Target, limonene-1,2-epoxide hydrolase from Nocardia: MRAVIETFYDRTSAKDMAGVLDLCTDDLRMRIPFDPVVAVREVNGKEVLRDISQQALQMYDSYRQIVTSIEPMLDPNVWLVTVKGDLVVRSTGLPYRNDYLTVFRFRDGKIAEWVTYHDPIRQLVAFGVDRLPPAE

Starting minibinder: GPRTKEEDEALVSEVVERAFDIIKKAAEEAKRKDEPLDLDELEAEVEEVIDENFGDTPQDRRLRERIREVAEFLIAMFVTLMGLRVRRR

Computed backbone of the complex, before any changes:
């Protein structure tokens, strides 16, 4: 499971989302509860996630994610990962640096669910957003 | 003749990429003009690309719905991350 997580971030940093999703179950559930884009706070199924993420990654000129810790939780199928992101937003040319906390849930050696928490303010600032998104 | 799974995936990828370009250009124009993004007009443009590539077989209907779902996510991303206002009729 540690090696799968390491491969996940290596492939994500290379913008290889097909390769990332090969590590996942077909019924993958992905959540980003603090994302300012309400629609992407939950995505179900790896085909849809692949299509979205391949296009979404084009919003960045640089997409580097550096794993800082990988820890198993009391449930051996659940892992806690901390990551530093060091990105560049294409539309603004601004650096975007964030800290991420991701919880992975495995089933039969594949990622069945991941939940990522990050600072949405840093994201909005990097995109040059001058209007706050509507609440849910 | 019927498409293989690999051909379906390649076609979906191509149509999603075209939809992304349509959405991006509309979002950039709305931002530049400081005008609301017309969601009905944008969705109609995306639907035209879908209609050009898919028919009404059960499999094609599933692929159309998948692309519509993806387009909805992409529109939401541009609206939020560019700070756009939106309108519908």
């Amino acid at each position: 499971m540690r090696a799968v997580i390491e491969t996940f971030y290596d492939r994500t940093s290379a913008k290889d989302m097909a390769g990332v999703l090969d590590l996942c179950t077909d019924d993958l559930r992905m959540r980003i509860p603090f994302d300012p884009v309400v629609a992407v706070r939950e995505v179900n199924g790896k085909e849809v996630l692949r299509d979205i993420s391949q296009q979404a990654l084009q919003m960045y000129d640089s997409y580097r994610q550096i794993v800082t810790s990988i820890e198993p939780m009391l449930d051996p199928n659940v892992w806690l990962v901390t990551v530093k992101g060091d990105l560049v937003v294409r539309s603004t040319g601004l650096p975007y640096r964030n800290d991420y906390l991701t919880v992975f849930r495995f089933r039969d050696g594949k990622i069945a669910e991941w939940v990522t928490y990050h600072d949405p303010i840093r994201q909005l600032v990097a995109f040059g957003v001058d209007r706050l998104p509507p609440a849910e | 003749g019927p498409r293989t799974k690999e051909e379906d995936e390649a076609l979906v990828s191509e149509v999603v990429e075209r939809a992304f370009d349509i959405i991006k250009k509309a979002a950039e124009e709305a931002k530049r003009k400081d005008e609301p993004l017309d969601l009905d007009e944008l969705e109609a443009e995306v639907e035209e690309v879908i209609d050009e590539n898919f028919g009404d077989t059960p499999q094609d209907r599933r692929l159309r719905e998948r692309i519509r779902e993806v387009a909805e996510f992409l529109i939401a991303m541009f609206v939020t991350l560019m700070g756009l206002r939106v309108r519908r009729r």

All structures and binding outcomes here are computational predictions, not measurements.

## Candidate 1

Per the model, binding after E69I+F73W+G83I falls sharply relative to the starting design, which remains the baseline. I69 largely gives up target V48, and the bulkier W73 keeps target V40 and I52 but loses A39, V43 and V48, suggesting a poor fit. I83 lies against target V129 and R131 but lacks the glycine's backbone hydrogen bond to R131.

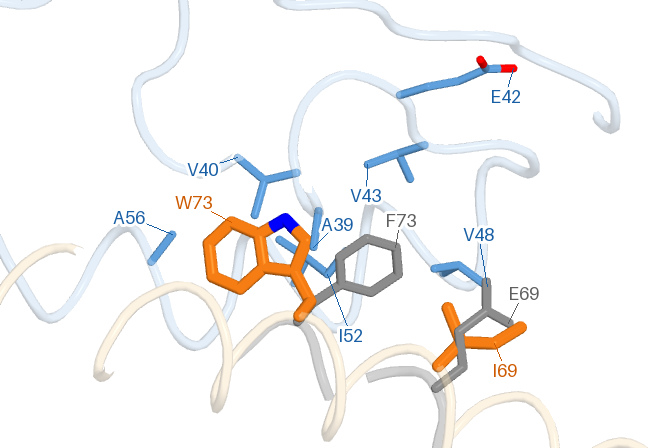
F73W and E69I near target A39, V40, V43, V48 and I52, with old side chains gray, new ones orange and target residues blue. The close-ups each come from a single predicted structure, whose polar contacts are dashed; only those that persist from model to model count as bonds in the text.

## Candidate 2

S13D+E17K+M82F is expected to strengthen the complex and becomes the baseline. In binder helix 1, S13 has no steady partner, whereas D13 forms a salt bridge with target R50, despite nearby D51. K17, like the glutamate before it, only grazes target Q55. In helix 3, F82 trades a marginal contact with target V129 for packing against S91. Either new interaction could explain the gain.

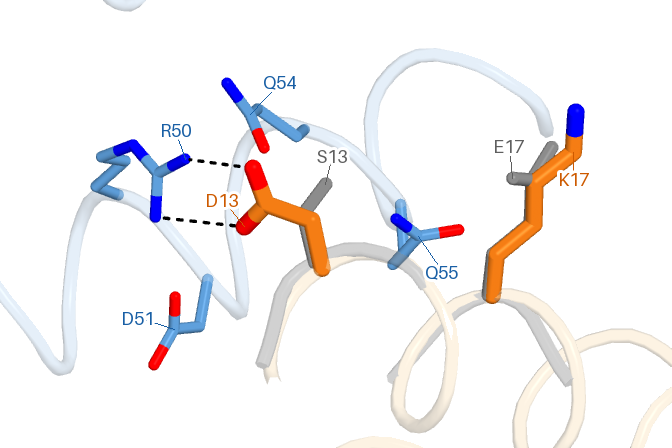
S13D and E17K near target R50, D51, Q54 and Q55.

## Candidate 3

R66K+F82L+R85Y is a large predicted loss for binding and is discarded. In the baseline, binder R66 forms salt bridges with target E47 and D51, while binder F82 and R85 rest against target S91 and R131, respectively. The candidate cannot be placed reliably on the target, so its contacts offer no explanation.

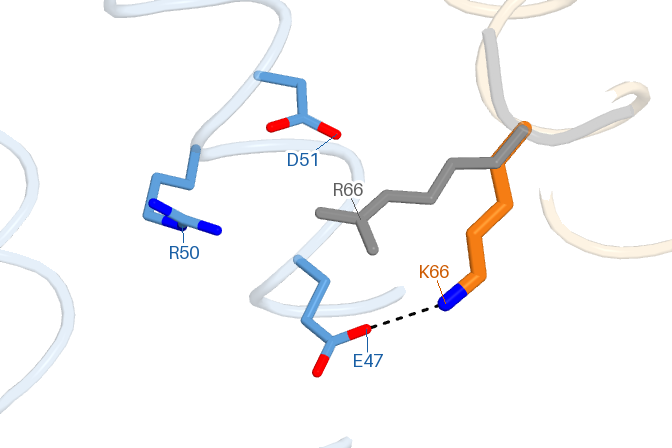
R66K near target E47, R50 and D51.

## Candidate 4

Modelled binding after K17E+F82Y stays about level, and the baseline is kept. Binder position 17 only brushes target Q55 with either charge, and Y82 preserves the phenylalanine's contact with target S91. Neither the charge reversal nor the added hydroxyl appears to matter much.

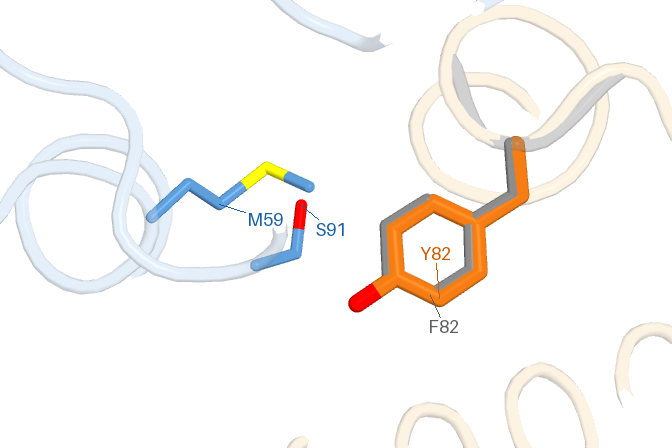
F82Y near target M59 and S91.

## Candidate 5

F73W+M77I+F82L is expected to weaken the complex greatly and is not retained. W73 keeps the phenylalanine's partners, but the branched I77, also in helix 3, exchanges target V37 and A56 for V40 while keeping M59. L82 loses target S91. Flexible methionine may follow this nonpolar surface better than isoleucine, although the changes are not separated.

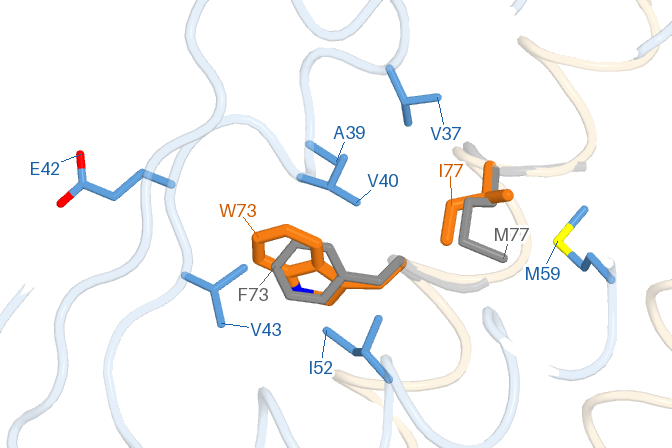
F73W and M77I near target V37, A39, V40, V43, I52 and M59.

## Candidate 6

R61Q is predicted to be roughly binding-neutral, leaving the baseline in place. Neither arginine nor glutamine at this helix 3 position makes steady contact with the target, which probably explains why removing the charge does so little.

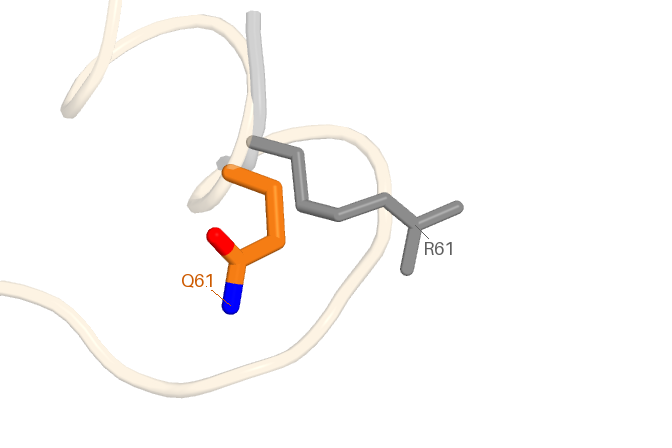
R61Q, with no target residue close enough to be drawn.

## Candidate 7

Computed binding after F20S+T80Y+F82H moves neither clearly up nor down, so the baseline stands. S20 gives up packing against target Q55 and Q58, and H82 loses target S91. Y80 keeps the threonine's contacts with target P36 and V37, reaches P133 and hydrogen-bonds to the P36 backbone. Gains may offset losses, but the binder also shifts on the target, complicating that reading.

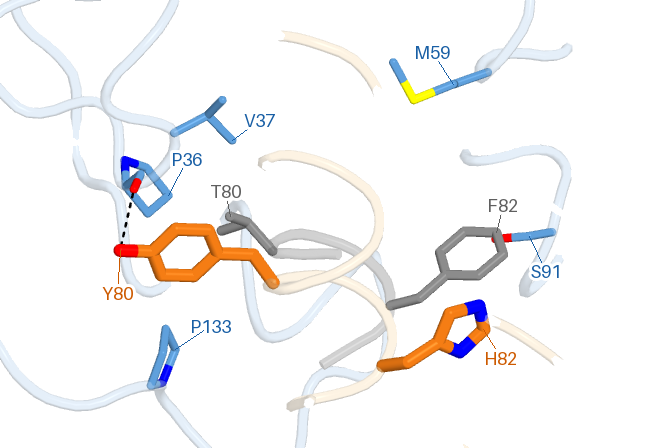
T80Y and F82H near target P36, V37, M59, S91 and P133.

## Candidate 8

E9V+F78Y+R85L is expected to leave the complex much weaker and is dropped. Valine cannot reproduce the salt bridge from binder E9 to target R50, tyrosine adds a hydroxyl to the ring touching target M59, and leucine replaces the arginine beside target R131. With no dependable placement for this candidate, the cause stays uncertain.

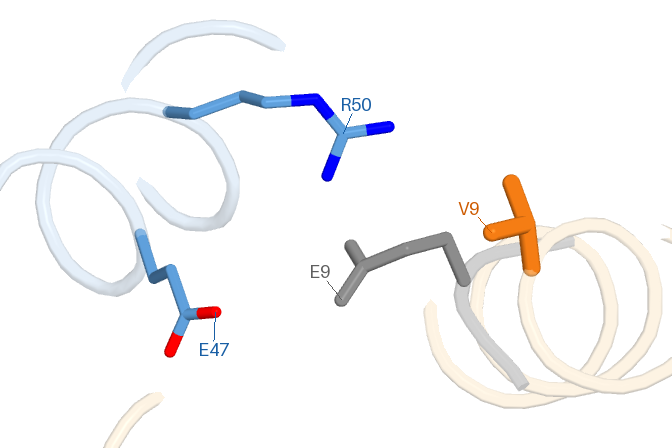
E9V, laid onto the baseline pose, near target E47 and R50.

## Candidate 9

L74S+G83E is a large loss for modelled binding, and the baseline is unchanged. The small, polar S74 in helix 3 surrenders most of the leucine's contact with target Q55. In the binder loop, where G83 only skims the target, E83 gains a salt bridge to target R131 and hydrogen bonds to the D130 and R131 backbone. Lost packing, or repulsion from target D130, may outweigh these additions.

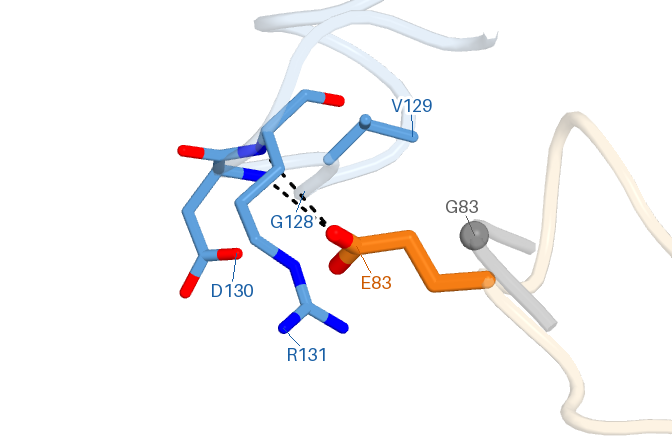
G83E near target G128, V129, D130 and R131.

## Candidate 10

Per the model, binding drops steeply after L81H+G83I, which is set aside. Binder L81 nestles among target V37, M59, Q123 and F127. Histidine keeps F127 and hydrogen-bonds to Q123 but loses V37 and M59. I83 meets target V129, while binder F82 leaves target S91. A polar ring probably suits this mostly hydrophobic patch poorly, though G83I may share responsibility.

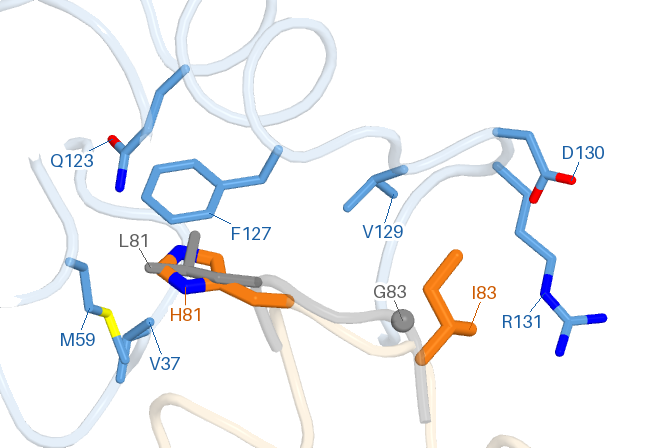
L81H and G83I near target V37, M59, Q123, F127 and V129.

## Candidate 11

K24E+E41A is expected to tighten the complex and is carried forward as the baseline. K24 in binder helix 1 has no steady partner, whereas E24 forms a salt bridge with target R90. Binder F20 also gains target M59. Position 41, in helix 2, makes no lasting target contact before or after, so the charge reversal is the likelier contributor.

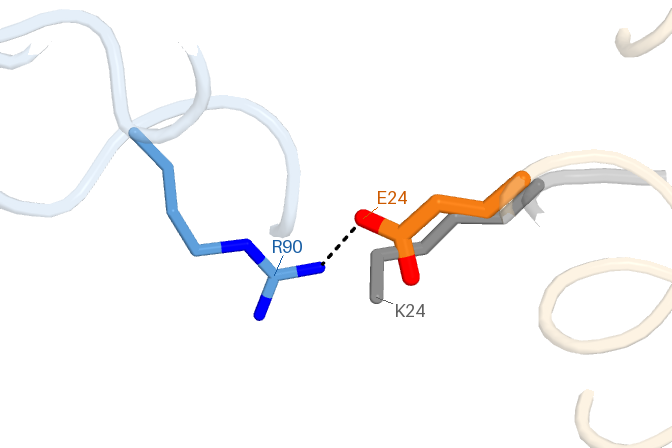
K24E near target R90.

## Candidate 12

V12N+A76I+T80L is a large computed loss for binding and is discarded. N12 turns a faint contact with target D51 into a hydrogen bond, and position 76 remains marginal. L80 keeps target V37 but loses P36 and P133, while neighboring binder L81 loses target M59 and Q123. Disturbed packing at the end of helix 3 is a plausible cause.

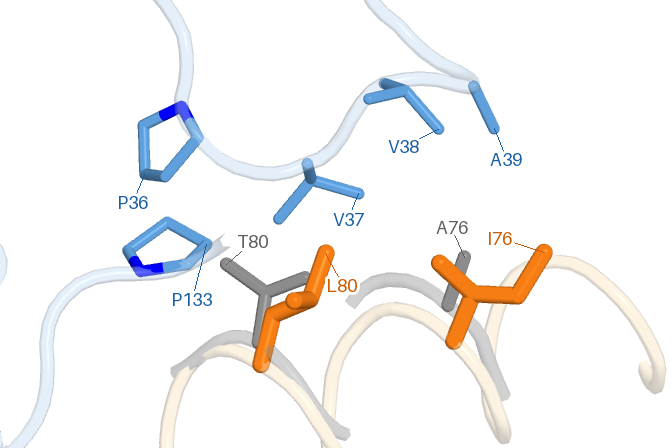
T80L and A76I near target P36, V37, A39 and P133.

## Candidate 13

Predicted binding after E9Q+K17T+F82L moves downward, so the baseline holds. Neutral Q9 still touches target R50 but forfeits the salt bridge, and L82 again loses target S91. New links from binder T17 to target Q55 (a hydrogen bond) and from binder K31 to target D130 (a salt bridge) apparently do not compensate.

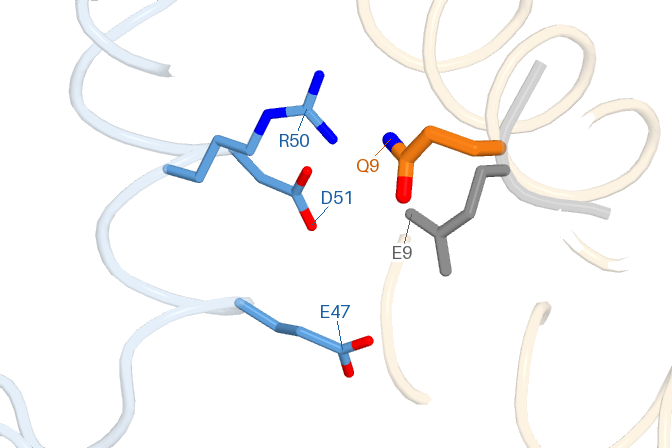
E9Q near target E47, R50 and D51.

## Candidate 14

K17S+F20H+V70R is expected to weaken the complex severely and is not kept. S17 loses a faint contact with target Q55. H20 hydrogen-bonds to target Q58 but lacks the phenylalanine's packing against Q55 and M59. In helix 3, R70 gains a salt bridge with target D51 while losing I52. The new polar bonds seem a poor exchange for nonpolar packing.

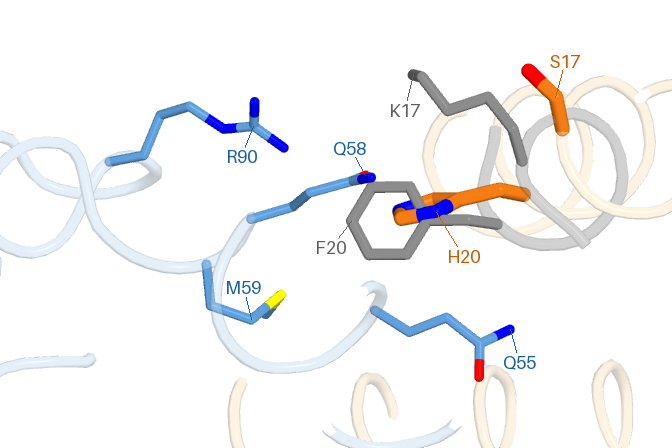
F20H and K17S near target Q55, Q58, M59 and R90.

## Candidate 15

R66Q+F82Y+G83A is a predicted loss for binding, and the baseline remains. Q66 replaces the arginine's salt bridges to target E47 and D51 with a hydrogen bond to D51. Y82 keeps target S91, and A83 settles against target V129. Since F82Y is tolerated in candidate 4, the lost charge or the replaced glycine is the more probable cause.

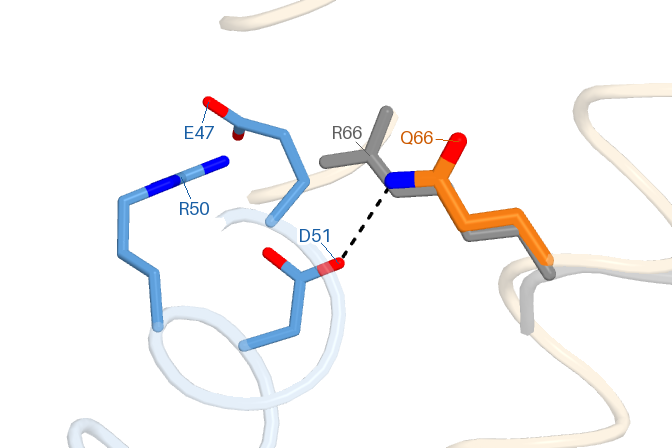
R66Q near target E47, R50 and D51.

## Candidate 16

Per the model, binding after F73A moves upward, making it the baseline. Alanine at this helix 3 position keeps target I52 but gives up A39 and V40. The gain belongs to this change alone, yet the contacts do not explain it. Relief of crowding is one possibility, consistent with the poor showing of both W73 candidates.

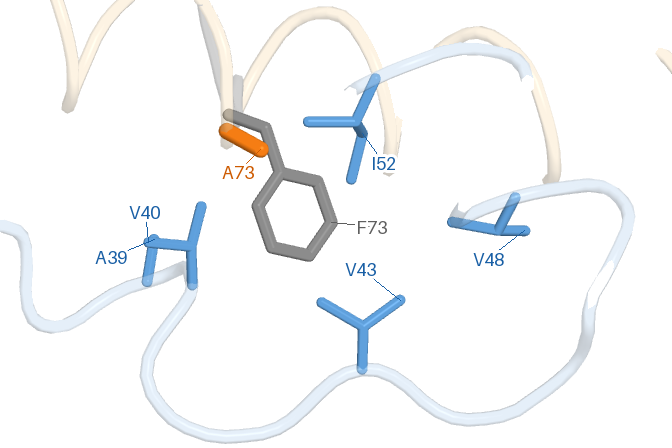
F73A near target A39, V40, V43, V48 and I52.

## Final design

The best design overall carries S13D+E17K+K24E+E41A+F73A+M82F and is predicted to bind far better than the starting design, with a confidently modelled interface.

Final sequence: GPRTKEEDEALVDEVVKRAFDIIEKAAEEAKRKDEPLDLDALEAEVEEVIDENFGDTPQDRRLRERIREVAEALIAMFVTLFGLRVRRR

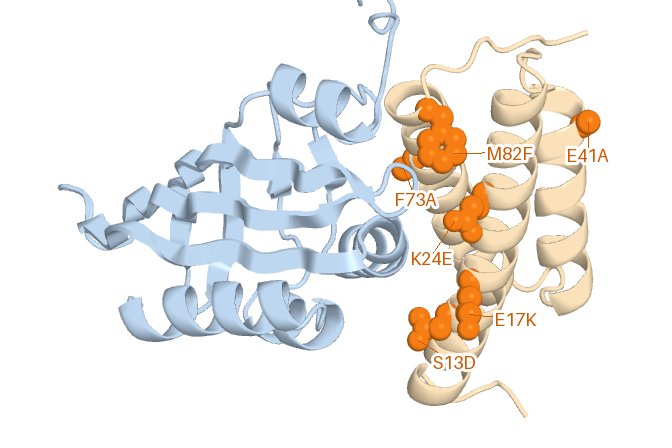
The whole final complex, with the target pale blue, the binder pale orange and side chains that differ from the start as orange spheres.

## What the predictions favor

The predictions favor a largely nonpolar face on binder helix 3: V70 against target I52, L74 against Q55, M77 against V37, V40 and A56, F78 against M59, and L81 among V37, M59, Q123 and F127. Binder position 73 does best with a small side chain. Threonine or tyrosine at 80 maintains contact with target P36, and phenylalanine or tyrosine at 82 reaches target S91. Binder F20 adds packing from helix 1, although candidate 7 suggests that the contacts at 20 and 82 can be compensated.

Around this face, the favored designs pair complementary charges: binder E9 and D13 with target R50, and binder R66 with target E47 and D51. Glutamate at binder position 24 also accompanies a gain, although its salt bridge to target R90 is not seen in the final model.

Most changes occur in combination, so individual preferences remain inferences. With that limit, the predictions argue against tryptophan at binder position 73, leucine at 82, replacing E9, R66 or G83, and trading hydrophobic side chains at 70, 74 or 81 for polar ones, even where a new hydrogen bond or salt bridge forms.